Engineer: The target is an HPt domain-containing protein from Eubacteriales: MTLKEAYEKLGGDYADTTCRIGEDMLLRLIGILLKDSNYTDICTSLKQQDYEAAFRAAHTLKGVTLNLGLSSLADKTAKLVETLRSVQDTNDIHLAFTDFDSAYRDMDTVFSELLASLALGGVKQ

The starting nanobody is: DVQLVESGGGLVQPGGSLRLSCAASGRTISDYDMGWFRQAPGKEREFIGAISNTAEWTYYALSEYGRFTISRDNSKNTLYLQMNSLRPEDTAVYYCAASRDGYISSPSGIDYWGQGTLVTVSS

A model of the two together, with the target as the first chain:
């Protein structure tokens, strides 16, 4: 599986992103994203009903997903951010989180497979 | 609103180095992802690099490829760009940029721009 194919599976913008950042940097940043704590911080904060901490983690992840051209995940992350910005109804938070969580897990699966396949092929990092 | 003022531009010989500074006022930059863009005559504004509000994330454009280093000092409300191994192609107006929503690598994601500082690399 190529980086371009991974982006296509995830509904991301490979051409625009690699034009601005380049493929080698993008692969490095993907590796950092898979180890990033913001997803876990969202989950932990929501369990503790700490919506301010959840907001901060989701807002950071939104920026990262936008800069990495992960448009589909970024859209769902942005919707989660808006439910956390001014908490009106916690049901809205849980619905937005469900969509976000599904998209994040898909990204994690696809990129983990990509990086594993590149390591087996001896690709430089 | 945040106001951004770049400094440190000037004339430098090829192979030389410059350090650009971007002093912010009005608000602390600790809430903003910050970045640098440049615009050569007759060209579009080009992304150079960016750094997240906590400095955990850094992004660099392929065009600079390891010659430039971005950093921030939130206690001084200042963003920096260290430029090494300068080439005539680096001649441009350099702009400081800030984004509250984090989409710092594209002009469409920028909320505040500085006035620019001119860097001329003469050959």
């Amino acid at each position: 599986m190529t980086l371009k194919e991974a982006y296509e599976k995830l509904g991301g913008d490979y051409a625009d992103t690699t034009c601005r950042i380049g493929e080698d940097m993008l692969l490095r940043l993907i590796g950092i994203l898979l180890k990033d704590s913001n997803y876990t911080d969202i989950c932990t904060s929501l369990k503790q009903q700490d919506y301010e901490a959840a907001f901060r983690a989701a807002h950071t992840l939104k920026g990262v997903t936008l800069n990495l051209g992960l448009s589909s995940l970024a859209d769902k992350t942005a919707k989660l951010v808006e439910t956390l910005r001014s908490v009106q109804d916690t049901n809205d938070i849980h619905l937005a989180f469900t969509d976000f969580d599904s998209a994040y897990r898909d990204m994690d699966t696809v990129f983990s497979e990509l990086l594993a396949s590149l390591a087996l092929g001896g690709v430089k990092q | 609103d945040v106001q951004l003022v770049e400094s440190g531009g000037g004339l430098v010989q090829p192979g030389g180095s410059l350090r650009l500074s971007c002093a912010a006022s009005g608000r602390t930059i600790s809430d903003y992802d910050m970045g640098w863009f440049r615009q050569a005559p007759g060209k579009e504004r080009e992304f150079i690099g960016a750094i997240s509000n906590t400095a955990e994330w850094t992004y660099y454009a392929l065009s600079e490829y390891g010659r430039f280093t971005i950093s921030r000092d939130n206690s001084k409300n200042t963003l920096y760009l260290q430029m090494n191994s300068l080439r005539p192609e680096d001649t441009a107006v350099y702009y400081c940029a800030a984004s509250r929503d984090g989409y710092i690598s594209s002009p469409s994601g920028i909320d505040y721009w500085g006035q620019g500082t001119l860097v001329t690399v003469s050959s």

Analyst: All structures and binding effects here are predictions from computer-modelled interfaces, not measurements.

Engineer: The first candidate changes the binder's CDR3 loop: Y to I at position 103 and S to I at position 105. What happens?

Analyst: Y103 rests against target L66 and N67, while S105 hydrogen-bonds to target R20 and N67. The modelled interface deteriorates sharply, and no reliable pose emerges. Losing the ring, the hydroxyl or both may be responsible.

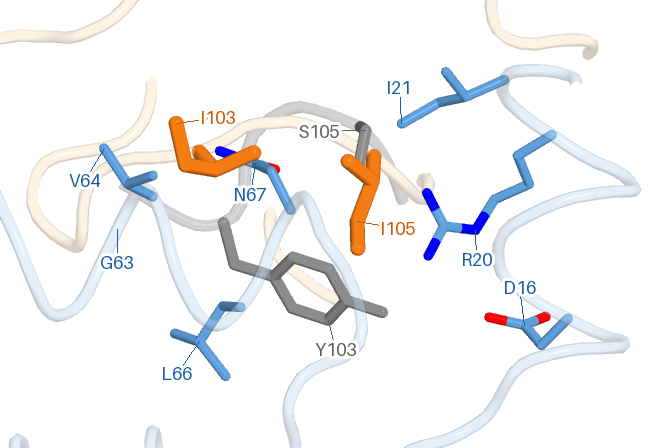
Isoleucines at binder positions 103 and 105 near target R20, L66 and N67, with old side chains gray, new ones orange and target residues blue. Throughout, dashed lines are the polar contacts of just the one model drawn; the text follows the consensus of the predictions, so the two can differ.

Engineer: What about S to T at position 105?

Analyst: With that serine's bonds to target R20 and N67 at stake, the modelled interface improves. Threonine keeps them and also packs against N67, while binder F47 gains contact with target I21. The extra methyl probably adds packing without sacrificing the hydroxyl. This becomes the baseline.

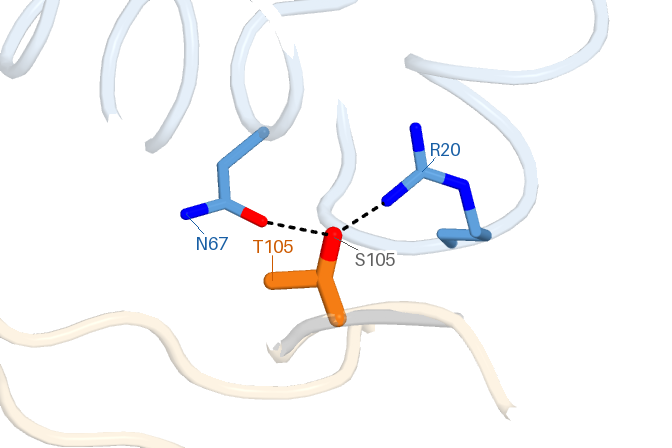
Threonine replacing binder S105, beside target R20 and N67.

Engineer: And S to N at position 52, with R to M at position 100?

Analyst: S52, in CDR2, has no consistent target contact; R100, in CDR3, hydrogen-bonds through its backbone to target H59. The pair improves the modelled interface. N52 grazes target T60, M100 keeps the backbone bond, and binder F47 loses its contact. These contacts don't explain the gain, and neither swap can be credited alone. Both join the baseline.

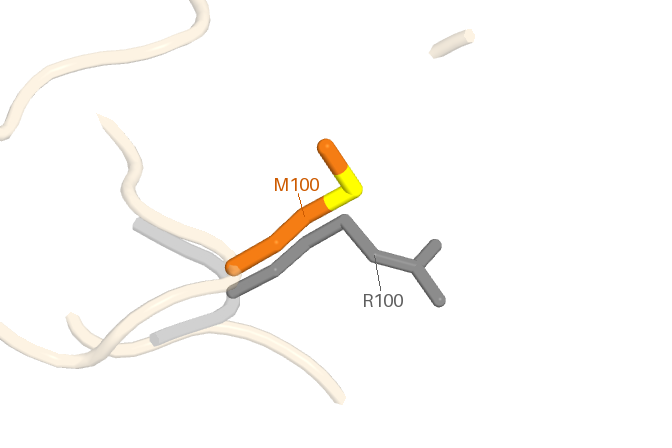
Methionine replacing binder R100.

Engineer: How about N to I at position 52 and N to W at position 53?

Analyst: N52 only brushes target T60, and N53 has no regular partner. Here the modelled interface deteriorates badly. I52 skims target V64 and N67, and W53 skims H59. Binder F47 regains target I21, but binder Y60 loses target M25, and binder L62 loses a backbone bond to target R20. The added bulk may shift the binder's seating.

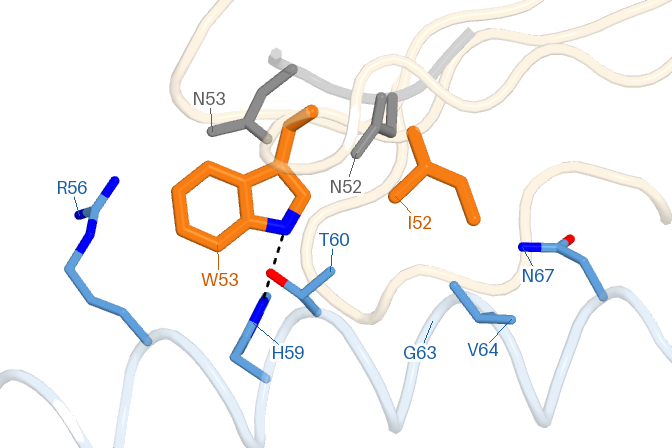
Isoleucine and tryptophan at binder positions 52 and 53, near target H59, T60, V64 and N67.

Engineer: Next is Y to S at position 59, with Y to I at position 103.

Analyst: Y59, in CDR2, lies against target L29 and N67; Y103 meets target L66 and N67. The modelled interface deteriorates greatly, leaving no trustworthy pose. Removing both rings probably strips away too much packing.

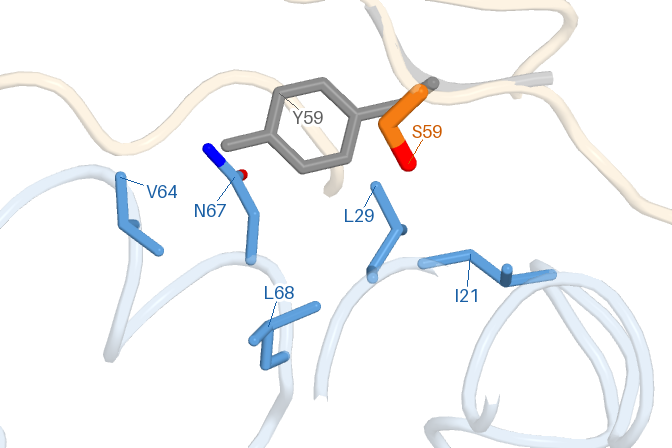
Serine replacing binder Y59, near target L29, V64 and N67.

Engineer: What of Y to I at position 59, plus D to Y at position 101?

Analyst: Y59 contacts target L29 and N67, and D101, in CDR3, forms a salt bridge with target K62. There is a large deterioration in the modelled interface, and the binder's placement is uncertain. Lost aromatic packing and lost charge pairing could each contribute.

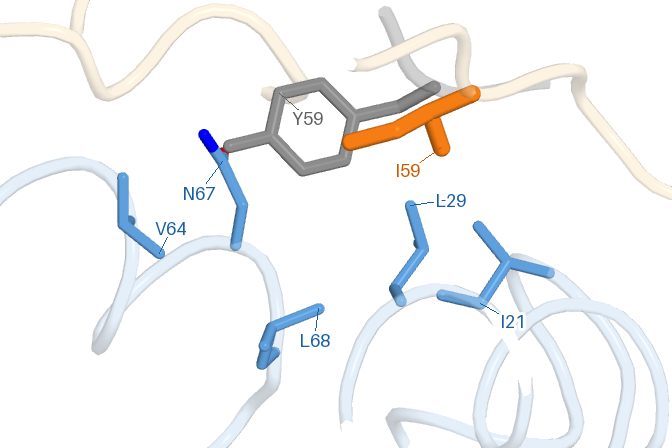
Isoleucine replacing binder Y59, near target L29, V64 and N67.

Engineer: Suppose the only swap is T to S at position 105?

Analyst: T105 bonds to target R20 and N67 through both side chain and backbone, and presses against N67. The modelled interface deteriorates. Serine keeps the hydroxyl bonds but loses the packing and the backbone bond to R20, supporting a role for threonine's methyl. T105 stays.

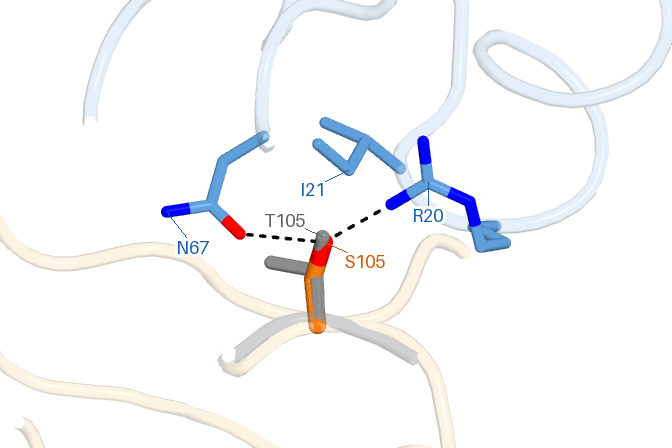
Serine replacing binder T105, beside target R20, I21 and N67.

Engineer: How do M to Y at position 100 and Y to L at position 103 fare?

Analyst: M100's backbone bonds to target H59, and Y103 sits against target L66 and N67. The modelled interface deteriorates steeply, with no dependable pose. Leucine may be a poor substitute for a flat ring, though the tyrosine at 100 could also interfere.

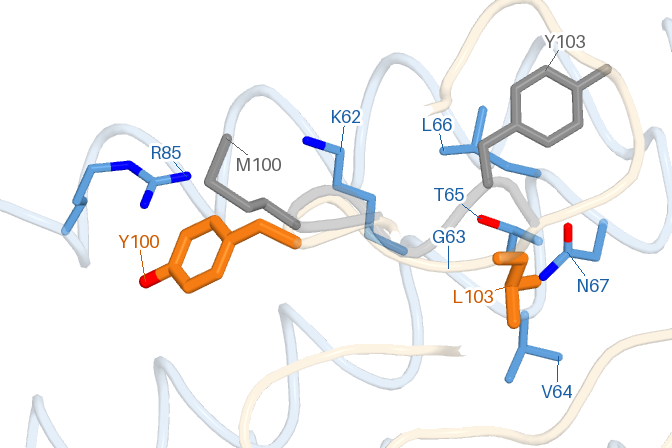
Tyrosine and leucine at binder positions 100 and 103, near target K62, L66 and N67.

Engineer: And Y to L at position 59, by itself?

Analyst: This isolates the ring touching target L29 and N67. The modelled interface deteriorates severely, and no convincing placement appears. Hydrophobic character alone seems insufficient; tyrosine's shape, reach or hydroxyl may matter.

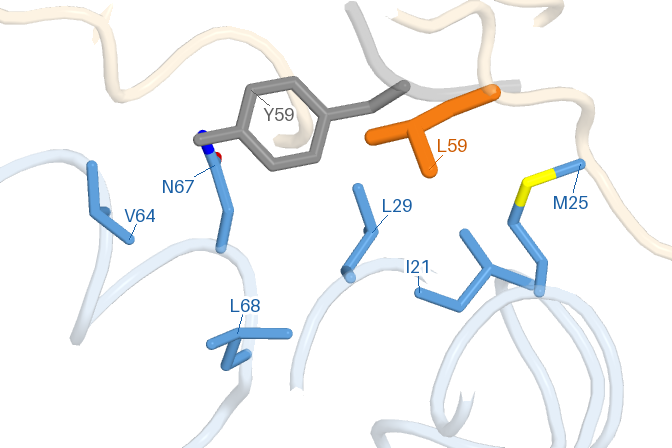
Leucine replacing binder Y59, near target M25, L29 and N67.

Engineer: What does Y to G at position 59 do?

Analyst: It removes the whole side chain facing target L29 and N67, and the modelled interface deteriorates sharply. The pose is unresolved, but glycine plausibly leaves a gap and loosens the backbone.

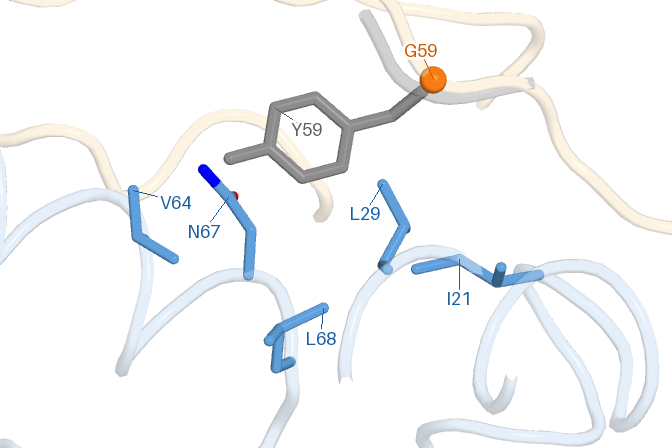
Glycine replacing binder Y59, near target L29, V64 and N67.

Engineer: Consider Y to T at position 59 with T to S at position 105.

Analyst: Both old residues touch target N67, with Y59 also reaching L29 and T105 reaching R20. The modelled interface deteriorates heavily, without a credible pose. Serine alone costs less, so losing the tyrosine probably adds much of the damage.

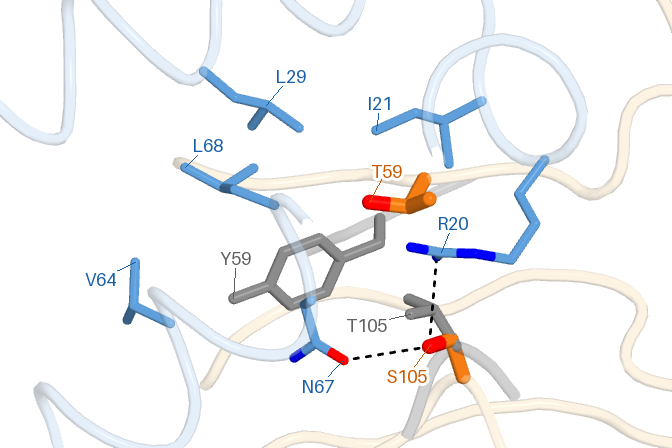
Threonine and serine at binder positions 59 and 105, near target R20, L29 and N67.

Engineer: What about D to Q at position 101?

Analyst: D101 pairs with positively charged target K62. The modelled interface deteriorates greatly, and the binder cannot be placed reliably. Glutamine is polar but neutral and longer, suggesting that aspartate's charge, and perhaps its short reach, matters.

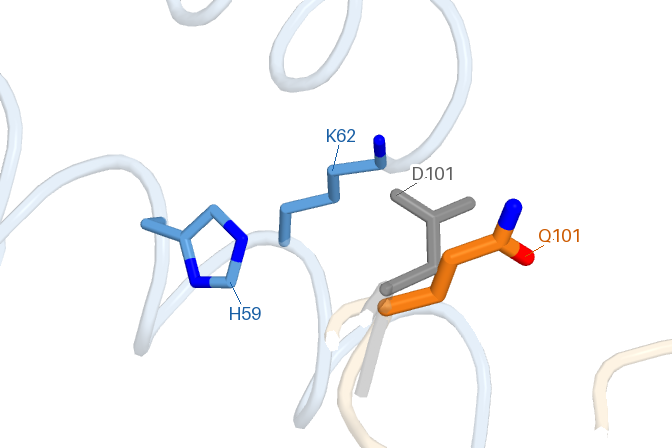
Glutamine replacing binder D101, beside target H59 and K62.

Engineer: Another candidate combines Y to V at position 103 with T to S at position 105.

Analyst: Y103 leans on target L66 and N67, and T105 bonds to target R20 and N67. The modelled interface deteriorates badly. V103 reaches only L66, S105 merely brushes its partners, and binder G102 loses its backbone bond to N67. Binder E56 also approaches target D36, a like charge. Since serine alone does less harm, the ring may help seat the loop.

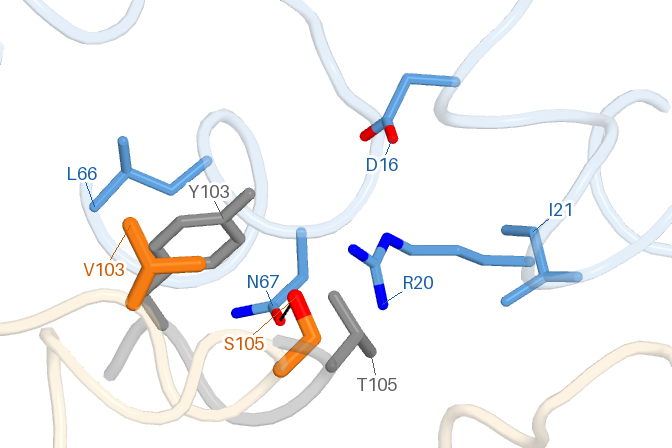
Valine and serine at binder positions 103 and 105, near target R20, L66 and N67.

Engineer: And T to S at position 58, with S to F at position 106?

Analyst: T58, in CDR2, lightly touches target L29; S106, in CDR3, grazes target R20. A large deterioration of the modelled interface follows, with no clear pose. Such faint contacts don't explain it, although phenylalanine might crowd R20.

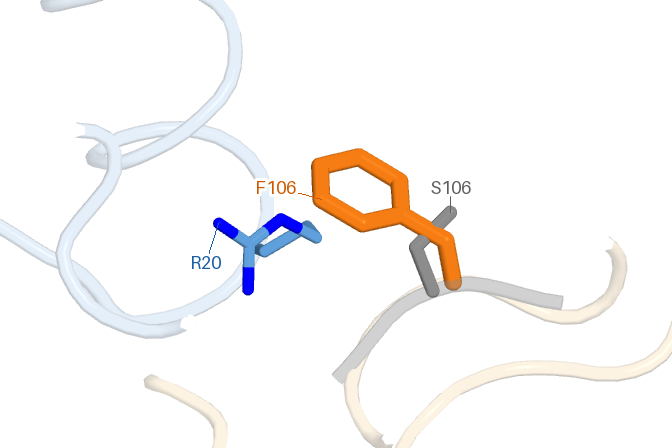
Phenylalanine replacing binder S106, beside target R20.

Engineer: What happens with G to L at position 102?

Analyst: G102, in CDR3, makes a backbone hydrogen bond to target N67. The modelled interface deteriorates severely, leaving the pose in doubt. There may be no room for a side chain, or the loop may need a bend that glycine permits.

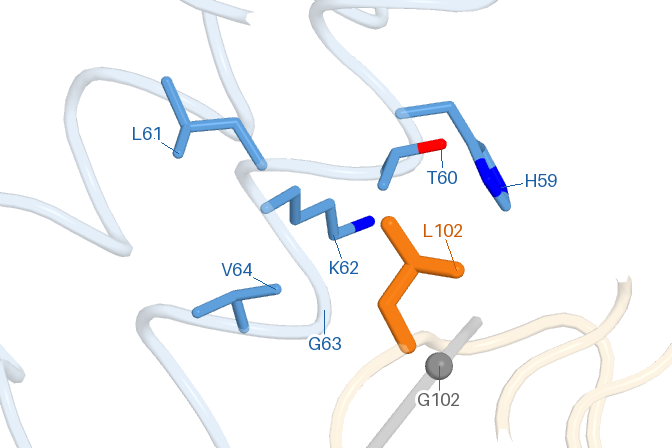
Leucine replacing binder G102, near target H59, K62 and G63.

Engineer: Which candidate comes out best overall?

Analyst: The one carrying S to N at position 52, R to M at position 100 and S to T at position 105. Its modelled interface improves greatly on the start and is confidently predicted. Its sequence is: DVQLVESGGGLVQPGGSLRLSCAASGRTISDYDMGWFRQAPGKEREFIGAINNTAEWTYYALSEYGRFTISRDNSKNTLYLQMNSLRPEDTAVYYCAASMDGYITSPSGIDYWGQGTLVTVSS

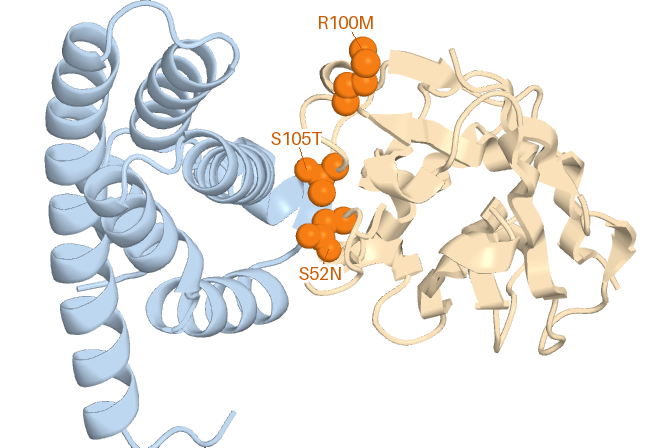
The whole complex, with the target pale blue, the binder pale orange and side chains differing from the start as orange spheres.

Engineer: So what does this target want from a binder?

Analyst: The predictions favor a CDR3 fitted around target N67, which hydrogen-bonds with the backbones of binder G102, I104 and T105. In that loop they favor aspartate at 101 opposite target K62, glycine at 102, and threonine at 105 for both hydrogen bonding and packing. Tyrosine is preferred at binder position 59, and apparently at 103, though that one never changes alone. N52 and M100 are supported only as a pair.

Binder W57 covers a largely hydrophobic patch including target L29, I32, L33 and V64, while framework Y60 and L62 meet target M25 and G22 respectively; no swap tests these. The predictions argue against shrinking the tyrosines at 59 and 103, neutralizing 101 or enlarging 102 and, less certainly, against added bulk at 52, 53 or 106.